# Reviewing changes to a minibinder for PqqD

The surface this binder covers is a set of β-strands and their connecting loops, where exposed backbone, nonpolar side chains and several arginines lie close together. It belongs to PqqD, an alphaproteobacterial peptide chaperone in pyrroloquinoline quinone biosynthesis. The structures and binding outcomes described here all come from computation, and none is an experimental measurement.

Target sequence: MSAPRLSPHARLHYDRRRESWVLLAPERVLVLDDVAYAILRRLDGQHDVARLAAALAEEYDAPASAIAEDVREVLEDLRRKGLVQP

Starting binder, 94 residues: GIRTFLVRVSRAAYEEARRLAAESGGRPAVAFVILDDGVPEAFMAPVHPDGPPSASDTVTVEDDDEEIRYRVDSELIADDGDVLTFRVTVERLN

Backbone model:
């Protein structure tokens, strides 16, 4: 399966005023919770969803299948917004 | 309310934004950070690919289930070859 990566027009930035990580893009600023940030910082085009989920499941001590579902939902939302490729 | 900032962008950053937009068919935009009472706040400002006149776009800030929409207008007001200065206006729409 494809390995997702952030669009080259999007970048992660820590916003001190909001006290949170944000994803900056030309038409949108997404305020991220900890889980979303953990997913997004791993989007390097080298790891498919299963491998992302395995890494996150270890980090959060959670079932990889539940993590994979969360990862897919986040990625689907970002893909609709043009922020993840493919 | 309406807030206005001066944003200085290196020519290198501006040209990189233009290259990325051309490759994907998107609009060039540069990130900027402002100090609002000494606290940084990040935004995205559209820039005009061919210089003046102004560029205008809607930027959506999404937080959980909330969306705040802003109109962001930018106007190139100085270009010294190495640094471009834009006047950027941010207006909340909702």
């Amino acid at each position: 399966m494809s390995a997702p990566r952030l669009s080259p027009h999007a970048r992660l930035h820590y916003d001190r005023r909001r006290e949170s990580w944000v994803l900056l893009a030309p038409e949108r600023v997404l305020v991220l919770d900890d889980v979303a940030y953990a997913i997004l910082r791993r989007l390097d085009g080298q790891h498919d969803v299963a491998r992302l989920a395995a890494a996150l499941a270890e980090e959060y001590d959670a079932p990889a299948s539940a993590i994979a579902e969360d990862v897919r939902e986040v990625l689907e939302d970002l893909r609709r917004k043009g922020l993840v490729q493919p | 309310g309406i807030r206005t900032f001066l944003v200085r962008v290196s020519r290198a950053a501006y040209e990189e934004a233009r290259r990325l937009a051309a490759e994907s068919g998107g609009r060039p935009a540069v990130a900027f950070v402002i100090l609002d009472d000494g606290v940084p706040e990040a935004f995205m400002a559209p820039v005009h690919p061919d210089g003046p006149p102004s560029a205008s776009d809607t930027v959506t800030v999404e937080d959980d289930d909330e969306e705040i929409r802003y109109r962001v207008d930018s106007e190139l007001i100085a270009d010294d070859g190495d640094v471009l200065t834009f006047r950027v206006t941010v207006e909340r729409l909702n």

At the start, the binder's fourth strand pairs with the backbone of target E27, V29 and V31. Its third strand lies against target L24 to P26, the preceding loop meets target R16 and R17, and its first helix reaches target P8 and H9. Each round changes the template, meaning the best design so far, and is compared with it.

## Round 1: E62L

E62L is predicted to diminish binding, so the template stays. Binder E62, on the fourth strand, forms salt bridges with target R28 and K81 and rests against target L30. Leucine keeps the backbone hydrogen bonds to target V29 and V31 but loses those side-chain interactions, and some binder loop contacts with target R16 and R17 also disappear. This positively charged spot probably needs an acidic partner.

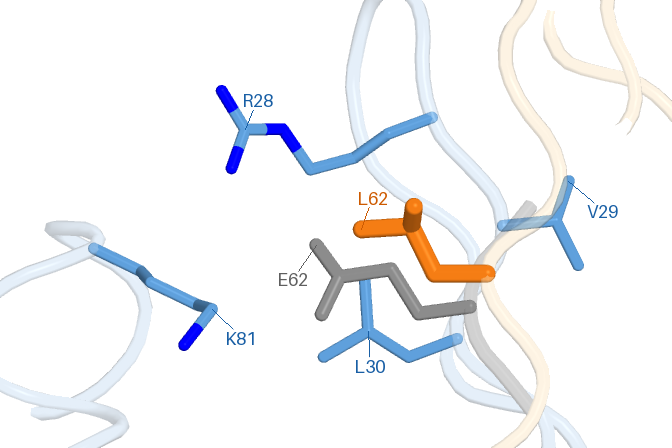
E62L near target R28, V29, L30 and K81, with the old side chain gray, the new one orange and the target's residues blue. The close-ups each come from a single predicted structure, whose polar contacts are dashed; the discussion ignores those that don't recur across predictions.

## Round 2: P40W + E41Q + D57N + E62D

This combination scores about level with the template and is not kept. In the binder's loop, W40 gives up the proline's contacts with target R16 and R17, and Q41 loses the salt bridge to target R17. On the fourth strand, N57 removes a negative charge near target E27, while D62 preserves the salt bridges to target R28 and K81. Gains and losses may cancel, but the shorter acid can evidently reach the same partners in the model.

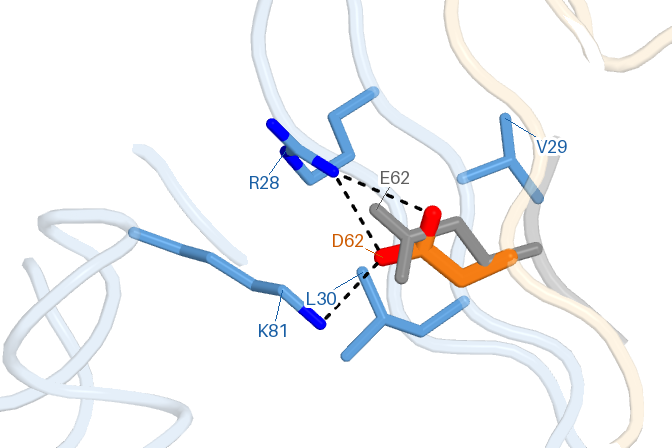
E62D beside target R28, V29, L30 and K81.

## Round 3: L20V

Predicted affinity is essentially unchanged by L20V, and leucine stays. In the binder's first helix, L20 touches target P8 and H9 and hydrogen-bonds to the H9 backbone contact region. The smaller valine retains only P8, which suggests that this contact with H9 contributes little.

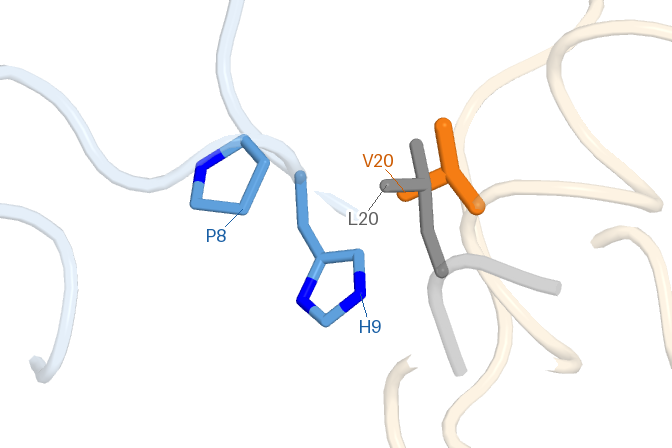
L20V next to target P8 and H9.

## Round 4: A21I + S24T + A42T + D63P

The design with these changes ranks far lower and is dropped. In the template, binder helix residues A21 and S24 sit by target H9, A42 on the third strand meets target D15 and L24, and D63 lies against target V31. The variant cannot be placed reliably on the target, so its contacts offer no explanation. Larger side chains could crowd the interface, and proline could distort the end of the pairing strand, but no single change can be blamed.

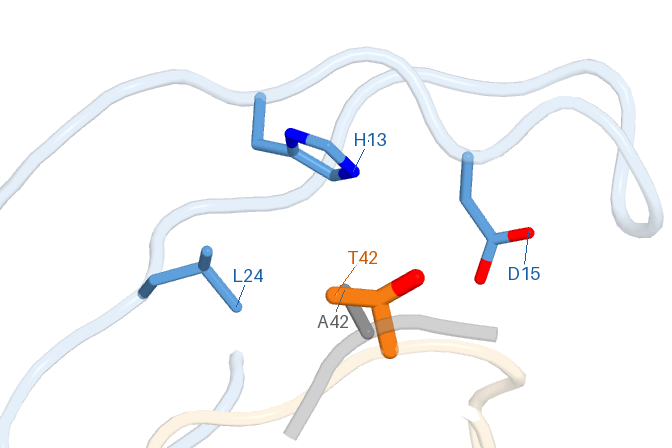
A42T with target H13, D15 and L24.

## Round 5: R27I + E41Q + F43E + T60D

Predicted affinity decreases sharply with this set, which is also discarded. Binder R27 only grazes target P26 in the template, E41 pairs with target R17, F43 has no steady partner on the target, and T60 bonds through its backbone to target E27 and V29. Again the model finds no dependable binding arrangement. Aspartate is a poor strand former and would sit near the acidic target E27, while losing F43 might unsettle the binder's fold. Both explanations are conjecture.

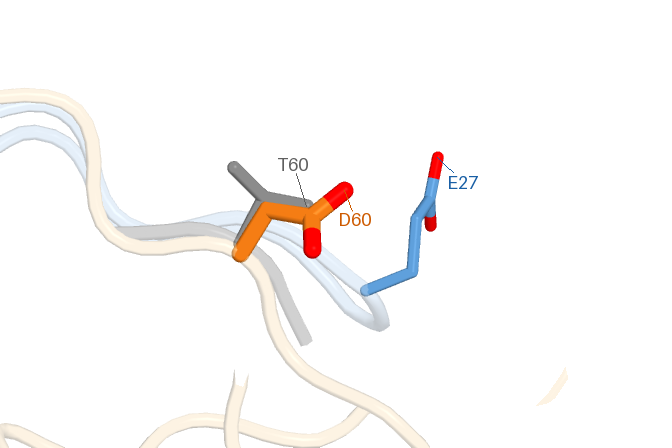
T60D near target E27.

## Round 6: R27L + A31E

R27L + A31E ranks alongside the template and is not carried forward. Binder L27 loses the arginine's faint contact with target P26. On the second strand, where alanine hardly reaches the target, binder E31 makes a salt bridge to target R11, a hydrogen bond to H13 and a contact with L24. These look favorable, yet the pair brings no predicted gain, and the contacts do not show why.

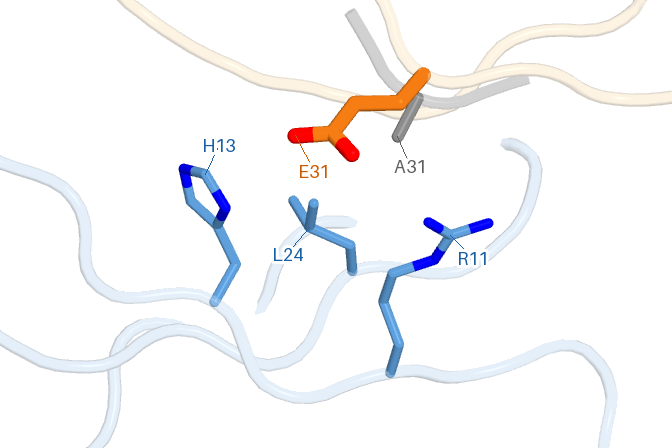
A31E with target R11, H13 and L24.

## Round 7: R27P + V39L + M44P + T60I

Together these changes are predicted to boost binding, and they form the new template. On the third strand, binder M44 lay across target L24, A25 and P26, whereas P44 meets target P26 and V29. Binder I60 keeps the threonine's backbone pairing and adds contact with target R28. The loop changes touch only lightly: binder P27 brushes target E27, and L39 leaves target R17 for a glancing contact with R18.

The binder's loop also rearranges, bringing P40 against target V29 and E41 toward target D15. A closer nonpolar fit around target V29 may explain the gain, although this round cannot divide the credit.

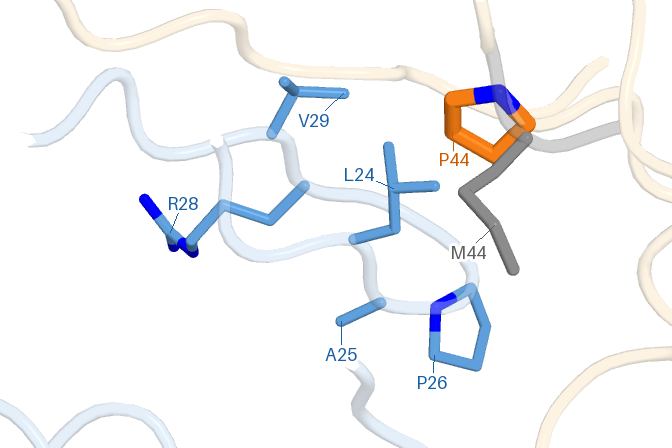
M44P among target L24, A25, P26, R28 and V29.

## Round 8: V61I

V61I scores far below the template, so valine remains. Binder V61 sits in the pairing strand against target V29, while isoleucine makes only marginal contacts with target R18, V29 and V31. A single extra methylene has a large predicted cost, suggesting that there is little room here, though the contacts reveal no specific clash.

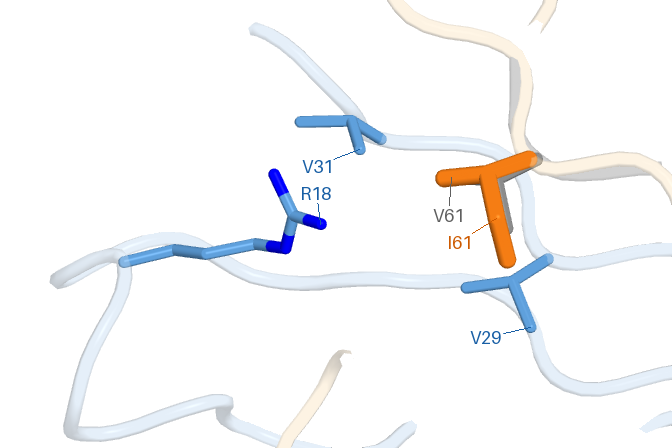
V61I near target R18, V29 and V31.

## Round 9: D57A

Predicted affinity increases with D57A, which joins the template. Binder D57 holds a negative charge close to target E27, and alanine sits against that residue without the repulsion. Binder I34 and L39 also gain hydrogen bonds involving the backbone at target R17. Relief of the like-charge pairing is the simplest reading. D57N removed the charge in round 2 without a net gain, but the accompanying changes may have hidden a benefit.

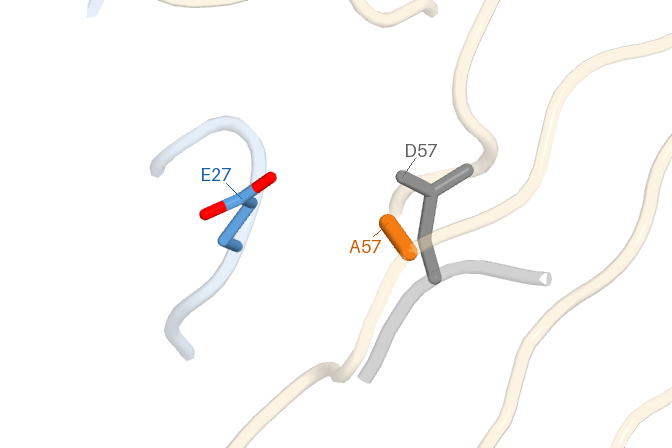
D57A beside target E27.

## Round 10: S24T + E41S

This pair leaves predicted binding about where it was and is not adopted. In the helix, binder S24 by now only skims target H9, and threonine touches target P8 instead. In the loop, binder E41 hydrogen-bonds with target D15 and the backbone of R16, despite sharing the negative charge of D15. Serine removes that repulsion and bonds to target H13 and D15, but loses the link to R16.

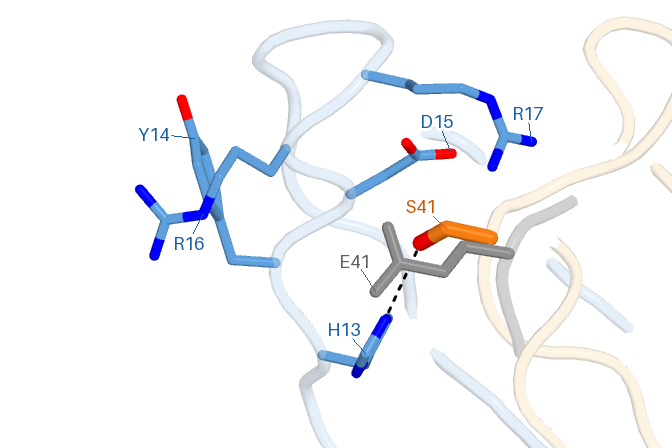
E41S along target H13 through R17.

## Round 11: E41S

On its own, E41S ranks lower than the template and is dropped. Binder S41 now hydrogen-bonds to target D15 and R18 and again misses the R16 backbone. The binder also loses the bond from I34 to target R17 and the contact of P40 with target V29. Glutamate may help hold the loop in place, outweighing its proximity to another acid. S24T may have offset this cost in round 10.

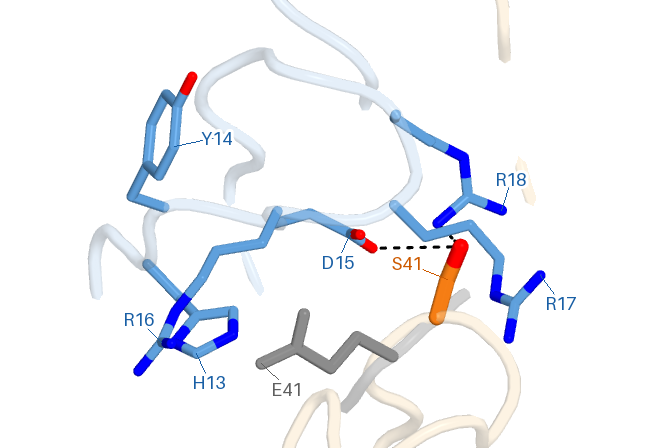
E41S along target H13 through R18.

## Round 12: L20F + A29G + L39Q + E62T

These changes are predicted to diminish binding greatly, and the template stands. Binder F20 meets target H9 where leucine brushed P8, G29 loses the alanine's contact with target P26, and Q39 loses the hydrogen bond to target R17. Binder T62 keeps its strand pairing but forfeits the salt bridges to target R28 and K81. The binder shifts on the target, shedding other bonds to R17. Losing the acid at position 62 echoes round 1, though any of the changes could contribute.

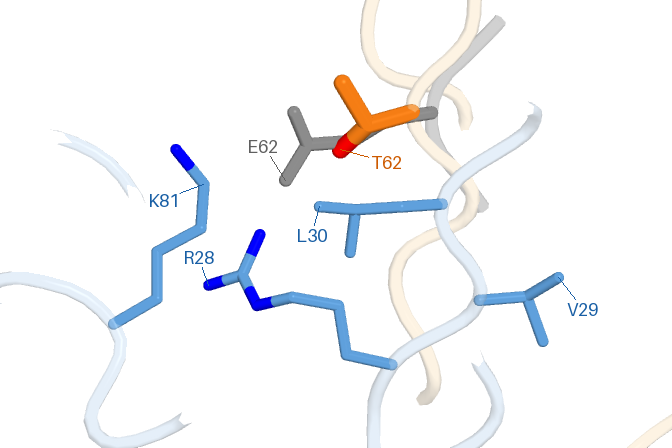
E62T beside target R28, V29, L30 and K81.

## Round 13: A29S + I34V

A29S + I34V scores above the template and replaces it. On the second strand, binder S29 touches target P26 as alanine did, and in the loop V34 keeps the isoleucine's hydrogen bond to target R17. Elsewhere, binder E41 gains a hydrogen bond to target H13, while V61 loses contact with target V29. A subtle repositioning is plausible, but the contacts neither explain the gain well nor single out either change.

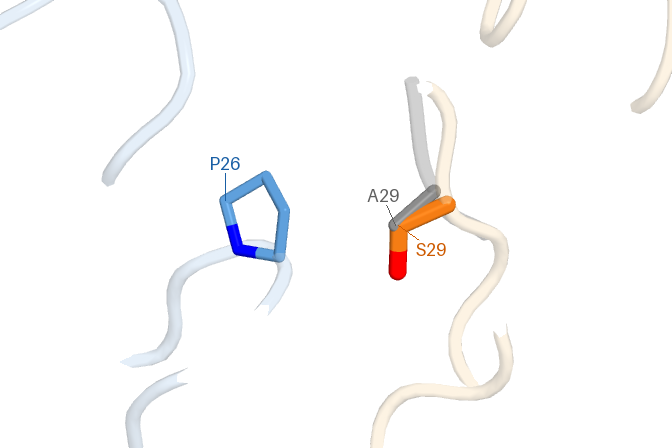
A29S next to target P26.

## Round 14: D63T

D63T makes no clear difference to predicted affinity, and aspartate is retained. Both side chains lie against target V31 from the end of the binder's pairing strand, so this contact apparently needs no charge. Binder S29 gains a hydrogen bond to the backbone of target P26, while binder D64 comes close to the like-charged target D33.

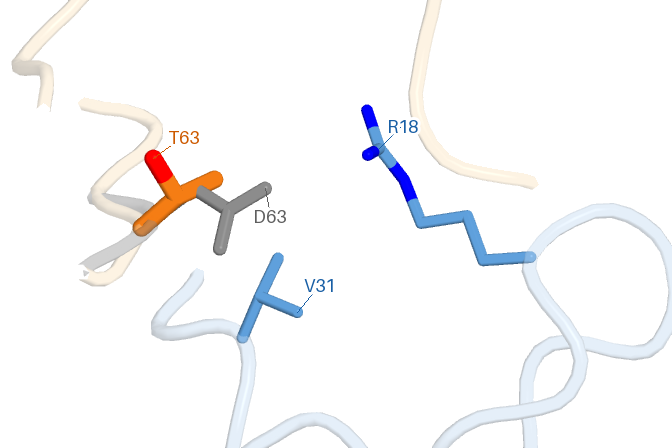
D63T near target R18 and V31.

## Round 15: A57G

A57G scores on a par with the template, which keeps its alanine. Glycine gives up the contact with target E27 at no apparent cost. This supports the idea that D57A helps mainly by removing a charge, with little owed to the methyl group.

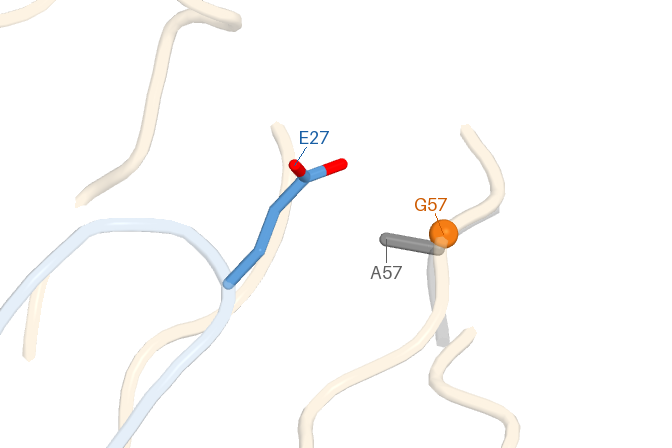
A57G beside target E27.

## Round 16: P44M

Restoring methionine with P44M makes predicted affinity decrease steeply, so proline stays. Binder P44 nestles against target L24, P26 and V29. Methionine touches target L24, A25 and P26 but misses V29. Binder P40 also loses target V29, and I60 loses target R28, although V61 regains V29. The compact, rigid ring probably lets neighboring residues settle against the target. This reversal isolates position 44 and suggests that it contributed to the gain in round 7.

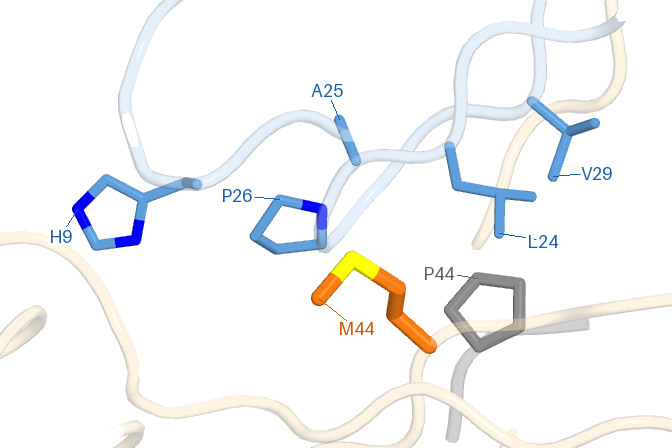
P44M with target H9, L24, A25, P26 and V29.

## The resulting design

The best design overall is the template from round 13, carrying R27P + A29S + I34V + V39L + M44P + D57A + T60I. It ranks far higher than the start, and its interface is predicted with confidence.

Final sequence: GIRTFLVRVSRAAYEEARRLAAESGGPPSVAFVVLDDGLPEAFPAPVHPDGPPSASATVIVEDDDEEIRYRVDSELIADDGDVLTFRVTVERLN

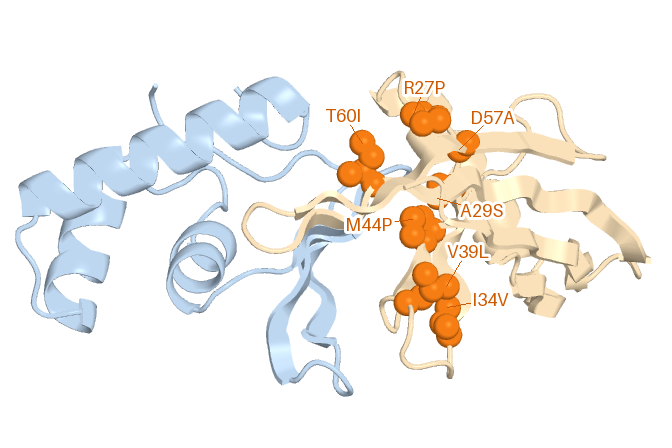
The whole final complex, with the target pale blue, the binder pale orange and the side chains that differ from the start as orange spheres.

## What this target wants from a binder

The predictions favor a binder strand paired with the backbone of target E27, V29 and V31, here through positions 60 and 62. Position 62 should offer an acid to target R28 and K81. Glutamate serves, and aspartate appears able to. Isoleucine fits position 60, though it is tested only alongside other changes, and position 61 prefers valine to the larger isoleucine.

The nonpolar patch of target L24, P26 and V29 favors a compact proline at binder position 44. Opposite target E27, position 57 does well with a small, uncharged residue. The binder's loop should keep its hydrogen bonds along target H13 to R17, with glutamate preferred to serine at position 41. Binder positions 20 and 63 appear more forgiving, accepting valine and threonine respectively.

The predictions argue against a neutral side chain at 62, extra bulk at 61, an acid at 57 and a return to methionine at 44. Proline at 63 and aspartate at 60 also deserve caution, although each appears only within a group of changes that ranks far lower.